# Substitutions in a minibinder against an RCK C-terminal domain-containing protein

The target was a bacterial RCK C-terminal domain-containing protein.

Target sequence: MKPAVVDFIEFATRSGNLELQMEEIKVKGTSHIVDRSLDECGIRKEMGIIIVAIKRESGEMKFNPTSTSIIKQGDTLVAMGETKQLQALEDLVGV

Starting binder sequence: SRPFRELYNAAVKLLKELGLDKPSLMRKLRRAGREYIEAVKNGESEKIAWMDFVLAVLEIVAQ

Backbone model:
């Protein structure tokens, strides 16, 4: 990820007093969300979380995944949202 | 609002630092900014609108 992009994301997370956090959340290979889209998992609309990047197991970073992007085994989701919602996502991807 | 103005200015700075401040991409950024303002004016969640703006900026960067 380019340093300027990281700086922007960090600024956006801290600004506005909106109590947002950014977390890297690893998807376990046994998770039921493997091979499902971000949309099917209800991440944005139901949990109020955005996924700003997906880090593939290969190490490749994909910025701004679409709602139709498919979650793969070994993915790390770079998520922005409230702490409670991020914990819920972590629980979801660990099942 | 002043916090969103600062975020918008940070997005402008980001595009300039990356060499992405050409007219077509700046128009996309301005559109994203207007969408934020309209969403908040229409009573939509400021957190959601804020995060949607962040996504819009990242989409421009991913061109």
């Amino acid at each position: 990820m380019k340093p300027a992009v990281v700086d922007f994301i960090e600024f956006a997370t801290r600004s506005g007093n909106l109590e947002l956090q950014m977390e890297e959340i690893k998807v376990k290979g046994t998770s039921h969300i493997v091979d499902r889209s971000l949309d099917e998992c209800g991440i944005r609309k139901e949990m109020g979380i955005i996924i700003v990047a997906i880090k593939r197991e290969s190490g490749e970073m994909k910025f701004n995944p679409t709602s139709t992007s498919i979650i793969k085994q070994g993915d790390t989701l770079v998520a922005m949202g409230e702490t409670k919602q991020l914990q819920a996502l972590e629980d979801l991807v660990g099942v | 609002s002043r916090p969103f103005r600062e975020l918008y200015n940070a997005a402008v700075k980001l595009l300039k630092e990356l060499g992405l401040d050409k007219p077509s991409l700046m128009r996309k950024l301005r559109r994203a900014g207007r969408e934020y303002i309209e969403a908040v004016k229409n009573g939509e969640s400021e957190k959601i609108a804020w995060m949607d703006f962040v996504l819009a900026v990242l989409e421009i960067v991913a061109q």

All structures and binding outcomes described here were predicted by computation, and none was measured in an experiment.

1. The first substitution, I37D, lay in the binder's second helix, where Ile37 had no consistent contact with the target. For I37D, predicted binding was steady, so the starting design remained the reference, the design against which the next substitution was made and judged. Asp37 also lacked a lasting contact, which probably explained why a new charge mattered so little.

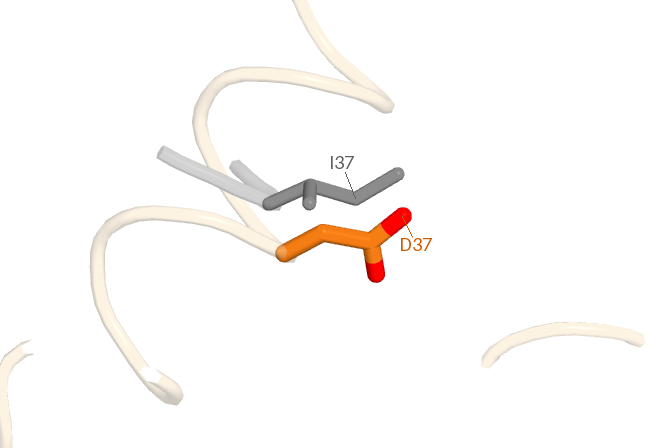
The I37D site, with the old side chain in gray and the new one in orange, has no target residue (blue in other close-ups) near enough to draw. Throughout, dashed lines are the polar contacts of just the one model drawn; some don't hold up in repeat predictions, and the text doesn't count them.

2. E17T replaced Glu17 of the binder's first helix, which only grazed target Ala4. The short version for E17T: no predicted change in binding, and the reference stood. Thr17 brushed Ala4 just as lightly, suggesting that neither length nor charge counted for much at this edge.

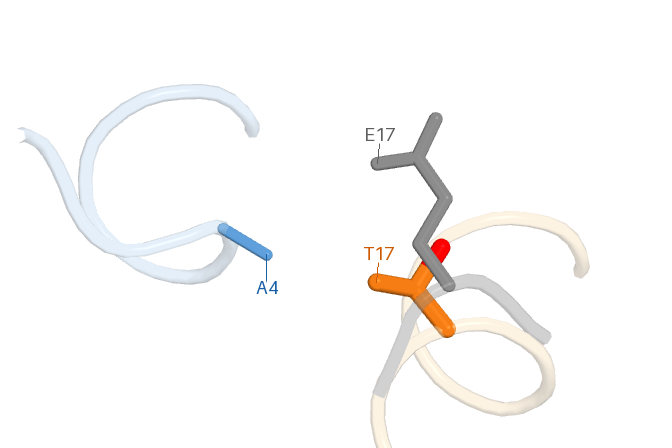
E17T is shown beside target Ala4.

3. W50I altered the binder's third helix, where Trp50 hydrogen-bonded to the backbone of target Ala12 and lay against Ser15, Gly16 and Leu18. The change decreased the binder's predicted affinity and was dropped. Ile50 retained only the Leu18 contact. Isoleucine has neither the broad indole ring nor its NH donor, and their loss was the likely cost.

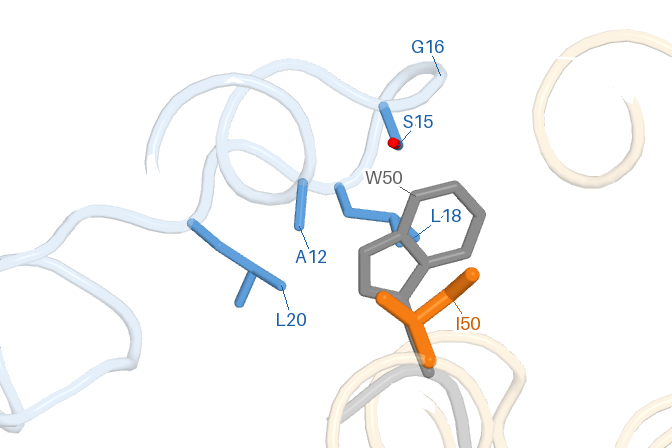
W50I is shown with target Ala12, Ser15, Gly16, Leu18 and Leu20.

4. E6Q removed the charge from Glu6, a first-helix binder residue resting on target Phe11. The variant was predicted to be affinity-preserving, and the reference was unchanged. Gln6 rested on the same ring, so this contact seemed to depend on the shape the two side chains share more than on charge.

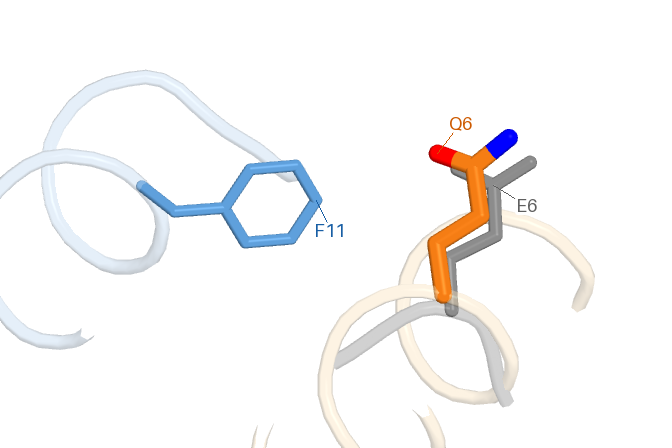
E6Q is shown next to target Phe11.

5. L18I changed the binder's Leu18, in the first helix, which sat just within reach of target Lys2, Ala4 and Val5. For L18I, computed binding held level, and the substitution was not adopted. Ile18 settled against Lys2, but this peripheral contact apparently added little.

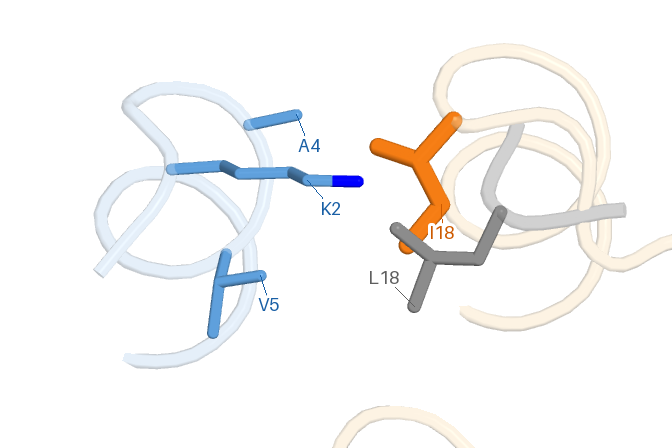
L18I is shown with target Lys2, Ala4 and Val5.

6. L14I made the same exchange a turn earlier, where binder Leu14 met Ala4, Val5 and Phe8 on a target helix. In short, modelled binding was essentially unchanged, and the reference kept its leucine. Ile14 gave up Val5 but still met Ala4 and Phe8, presumably preserving enough hydrophobic cover.

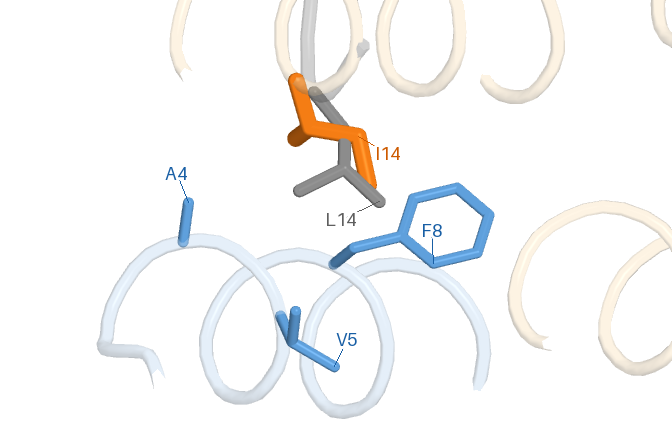
L14I is shown against target Ala4, Val5 and Phe8.

7. A62M lengthened Ala62, near the end of the binder's third helix, which scarcely reached target Phe63. The change increased predicted affinity, and this variant became the reference. Met62 pressed against Phe63, plausibly because its long, flexible side chain spanned a gap that alanine left open. Contacts also shifted elsewhere, with binder Val54 gaining target Ala12 and Met80 while some other pairings lapsed, so the benefit may not have been purely local.

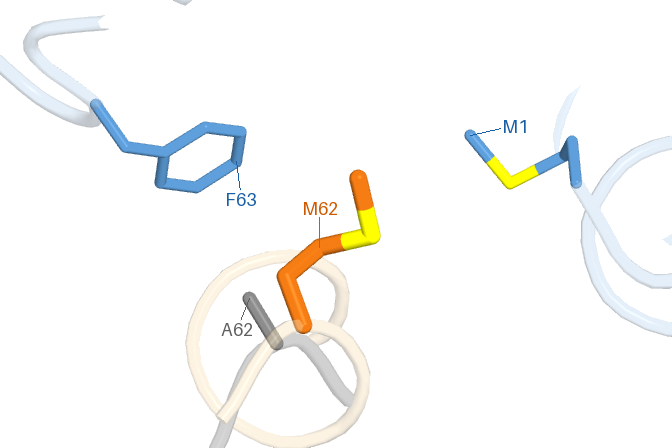
A62M is shown with target Met1 and Phe63, with the old binder overlaid on the new pose.

8. W50M returned to binder Trp50, which in this reference hydrogen-bonded to the backbone of target Ala12 and touched Ser15 and Leu18. The variant was predicted to be strongly affinity-lowering and was discarded. Met50 reached only Leu18, and binder Leu55 and Leu58 both lost target Phe63. As with isoleucine, hydrophobic character alone seemed unable to replace a flat ring that also donates a hydrogen bond.

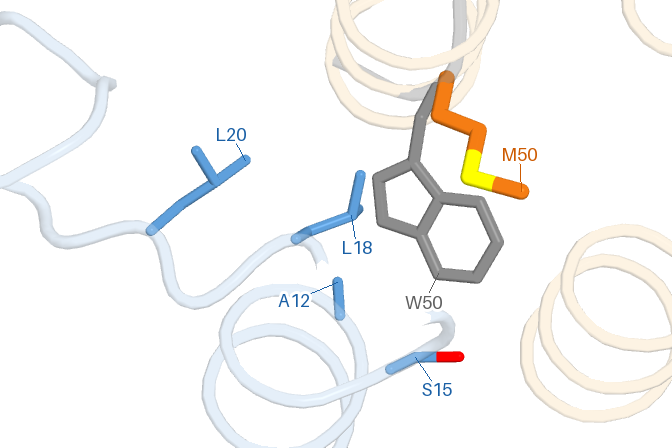
W50M is shown with target Ala12, Ser15, Leu18 and Leu20.

9. E59F replaced Glu59 in the binder's third helix, which lay along target Phe63 and Asn64 and hydrogen-bonded to the latter. For E59F, predicted binding was much lower, so Glu59 stayed. Phe59 touched both target residues but made no hydrogen bond. An aromatic surface was probably a poor trade for a carboxylate able to accept that bond.

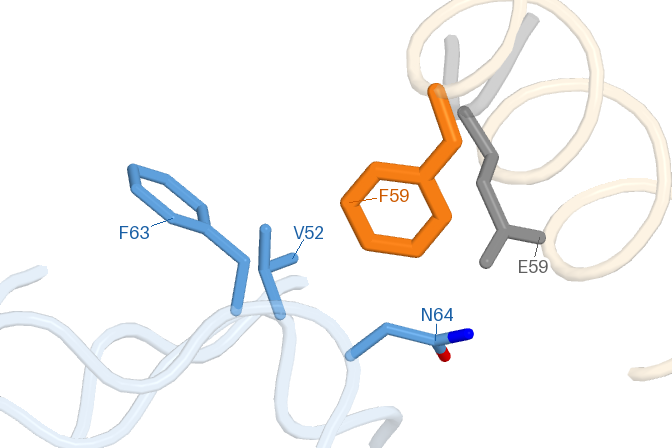
E59F is shown with target Val52, Phe63 and Asn64.

10. A11I enlarged Ala11, which sat against target Phe8 from the binder's first helix. The short version for A11I: far worse predicted binding, and it was set aside. The complex could not be modelled reliably, so no new contacts could explain the result. One possibility was that branched isoleucine crowded the space occupied by the Phe8 ring.

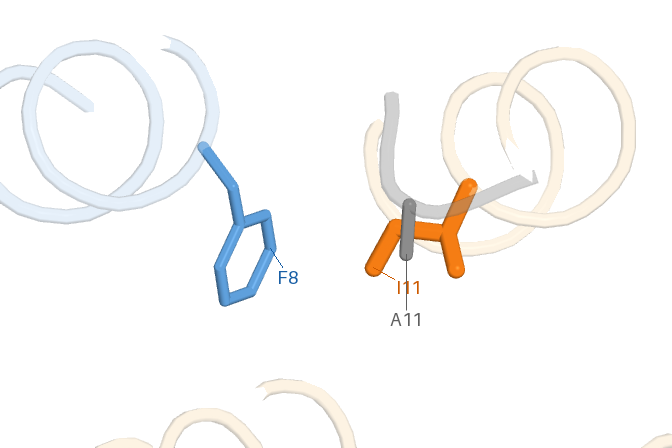
A11I is shown beside target Phe8.

11. L58Y changed Leu58 of the binder's third helix, which nestled against target Ile9 and Phe63. The change sharply decreased modelled affinity and was not kept. Tyr58 still touched Phe63 but lost Ile9, and binder Met62 parted from Phe63. The larger, rigid ring with its polar tip probably fitted badly in this hydrophobic space and disturbed the neighboring packing.

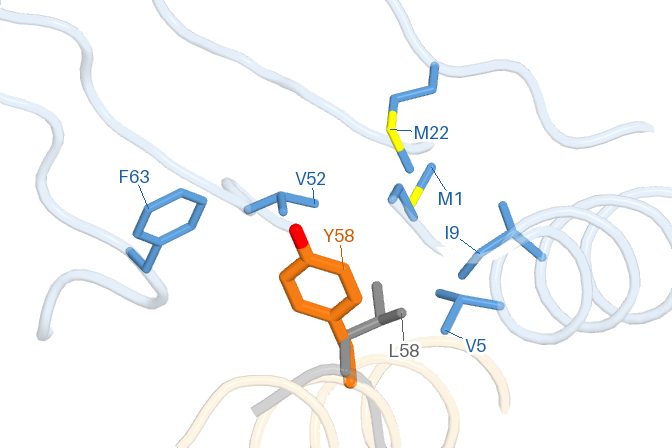
L58Y is shown among target Met1, Val5, Ile9, Met22, Val52 and Phe63.

12. M62S put a small polar residue in place of binder Met62, which leaned on target Phe63. The variant was computed to be affinity-preserving, and the reference retained methionine. Ser62 hydrogen-bonded to target Asn64, while binder Glu46 and Lys47 picked up target Leu18. These gains may have offset the packing lost here and at binder Val54 and Leu55, suggesting that position 62 had more than one useful way to engage the target.

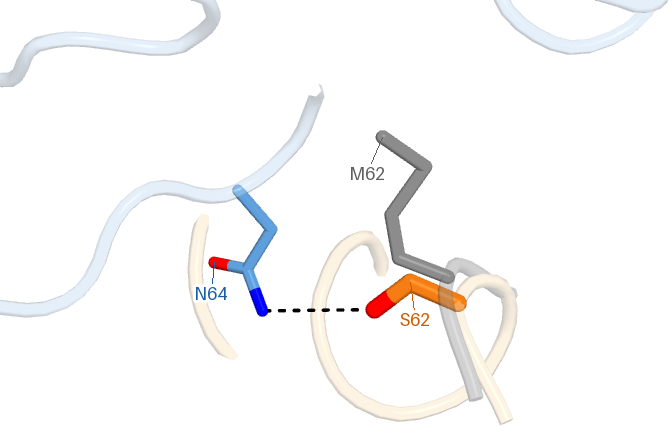
M62S is shown with target Asn64, with the old binder overlaid on the new pose.

13. K47F replaced Lys47 in the binder's third helix, which touched target Leu20 and formed a salt bridge with Glu82. For K47F, expected binding was far lower, and the lysine was retained. Phe47 spread across target Leu18, Leu20, Gly81 and Glu82, but the salt bridge was gone. Wider contact apparently could not compensate for leaving an acidic group without its partner.

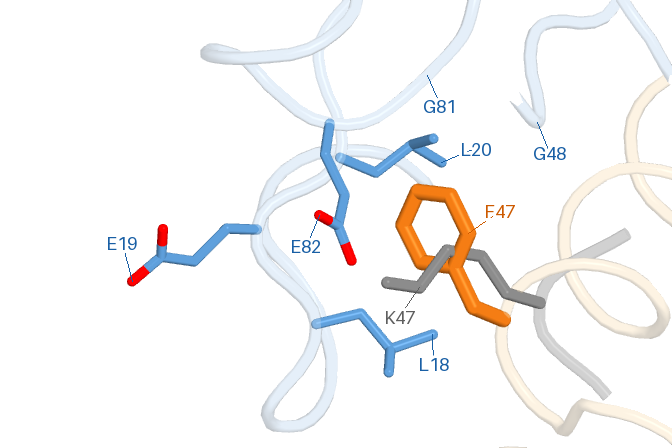
K47F is shown with target Leu18, Glu19, Leu20, Gly48, Gly81 and Glu82.

14. E59R reversed the charge of binder Glu59, the neighbor of target Phe63 and hydrogen-bond partner of Asn64. In brief, E59R was predicted to weaken binding, and it went no further. Arg59 still touched Asn64 but lost both the hydrogen bond and Phe63. Together with E59F, this pointed to a need for a hydrogen-bond acceptor, which neither replacement side chain supplies.

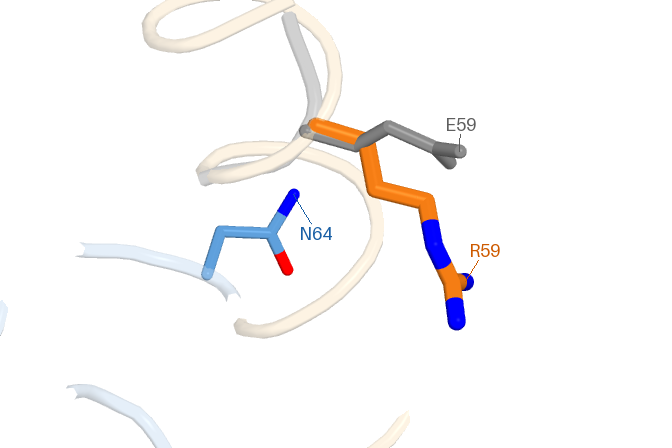
E59R is shown near target Asn64, with the old binder overlaid on the new pose.

15. D52N neutralized Asp52, a third-helix binder residue that formed a salt bridge with target Arg44. The change decreased computed affinity, so the reference kept aspartate. Asn52 only skimmed target Arg44 and Ile50. Because asparagine and aspartate are nearly the same size, the missing charge was the most likely cause.

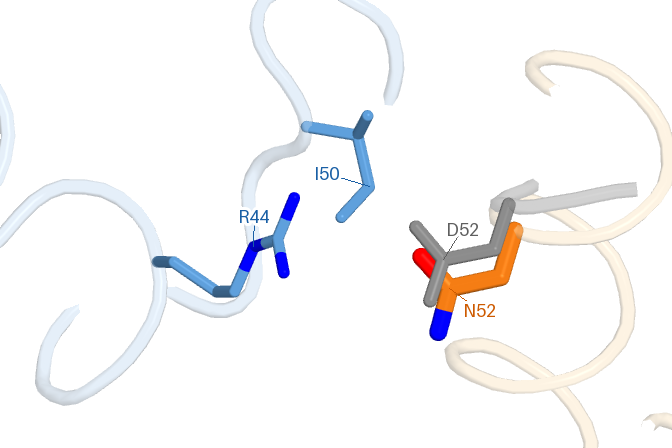
D52N is shown with target Arg44 and Ile50.

16. I48L moved the side-chain branch of Ile48, in the binder's third helix, which contacted target Gly48 and Ile50. The variant was predicted to be affinity-enhancing and became the reference, now carrying A62M+I48L. Leu48 lay against target Arg44 and Gly48. Branching farther from the backbone may have helped it reach the arginine, and leucine's greater preference for helices could also have contributed.

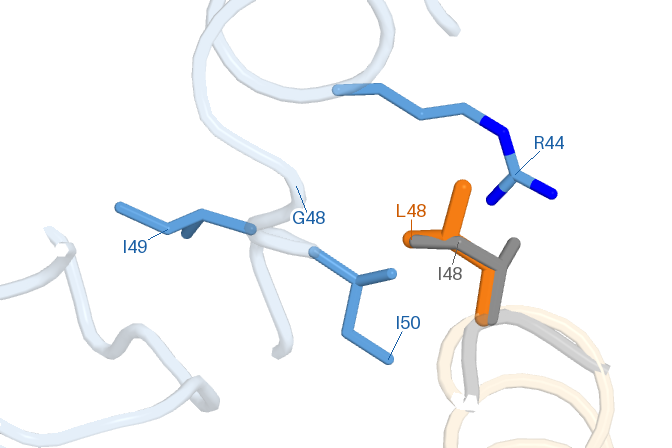
I48L is shown with target Arg44, Gly48, Ile49 and Ile50.

17. L55T shortened Leu55 in the binder's third helix, which contacted target Ile50, Val52, Phe63 and Asn64. For L55T, predicted binding was higher, and the substitution was carried forward. Thr55 touched only Val52 and Asn64, but binder Lys47 gained a hydrogen bond to target Gln85, and binder Met62 reached target Val5. A smaller residue in the middle of the helix may have let both ends settle more favorably.

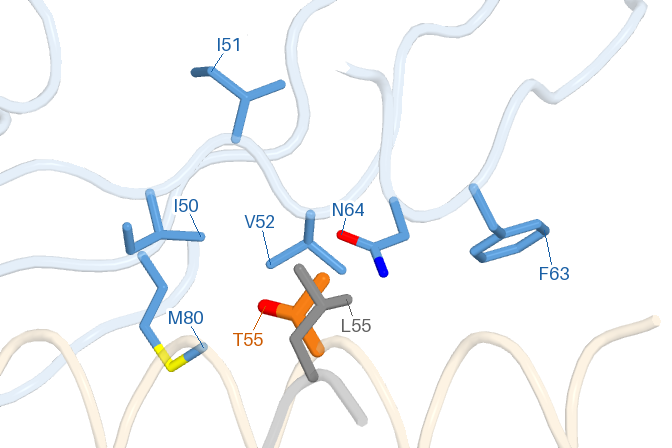
L55T is shown with target Ile50, Ile51, Val52, Phe63, Asn64 and Met80.

The best design overall carried I48L+L55T+A62M. It was predicted to bind far better than the starting design, and its interface was modelled with confidence.

Final binder sequence: SRPFRELYNAAVKLLKELGLDKPSLMRKLRRAGREYIEAVKNGESEKLAWMDFVTAVLEIVMQ

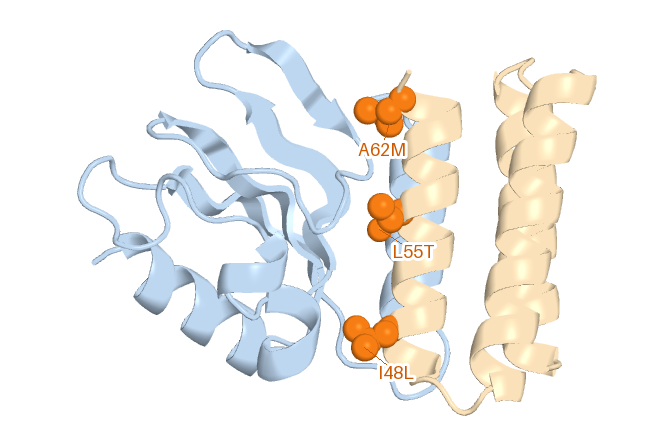
The whole final complex is shown with the target in pale blue, the binder in pale orange and the side chains that differ from the start as orange spheres.

Against this target, the predictions favored a hydrophobic face built from the binder's first and third helices, bordered by specific polar partners. On the first helix, Leu7, Ala10, Ala11 and Leu14 surrounded target Phe8. Position 11 appeared to need a small side chain, whereas position 14 accepted leucine or isoleucine. The substitutions tried at binder positions 6, 17, 18 and 37 made little difference.

On the binder's third helix, the predictions favored tryptophan at 50 for the backbone of target Ala12, a positive charge at 47 for target Glu82, a negative charge at 52 for target Arg44, and an acceptor such as glutamate at 59 for target Asn64. They also favored leucine at 48 and 58, the compact threonine at 55, and a residue at 62 able to engage target Phe63 or Asn64, as methionine and serine respectively did. Binder Met51, Val54 and Val57 completed the hydrophobic face but were never varied. The changes to avoid, by these predictions, were adding bulk at 11 or 58, replacing the indole at 50, and giving up the polar pairings at 47, 52 or 59, even in exchange for broader contact.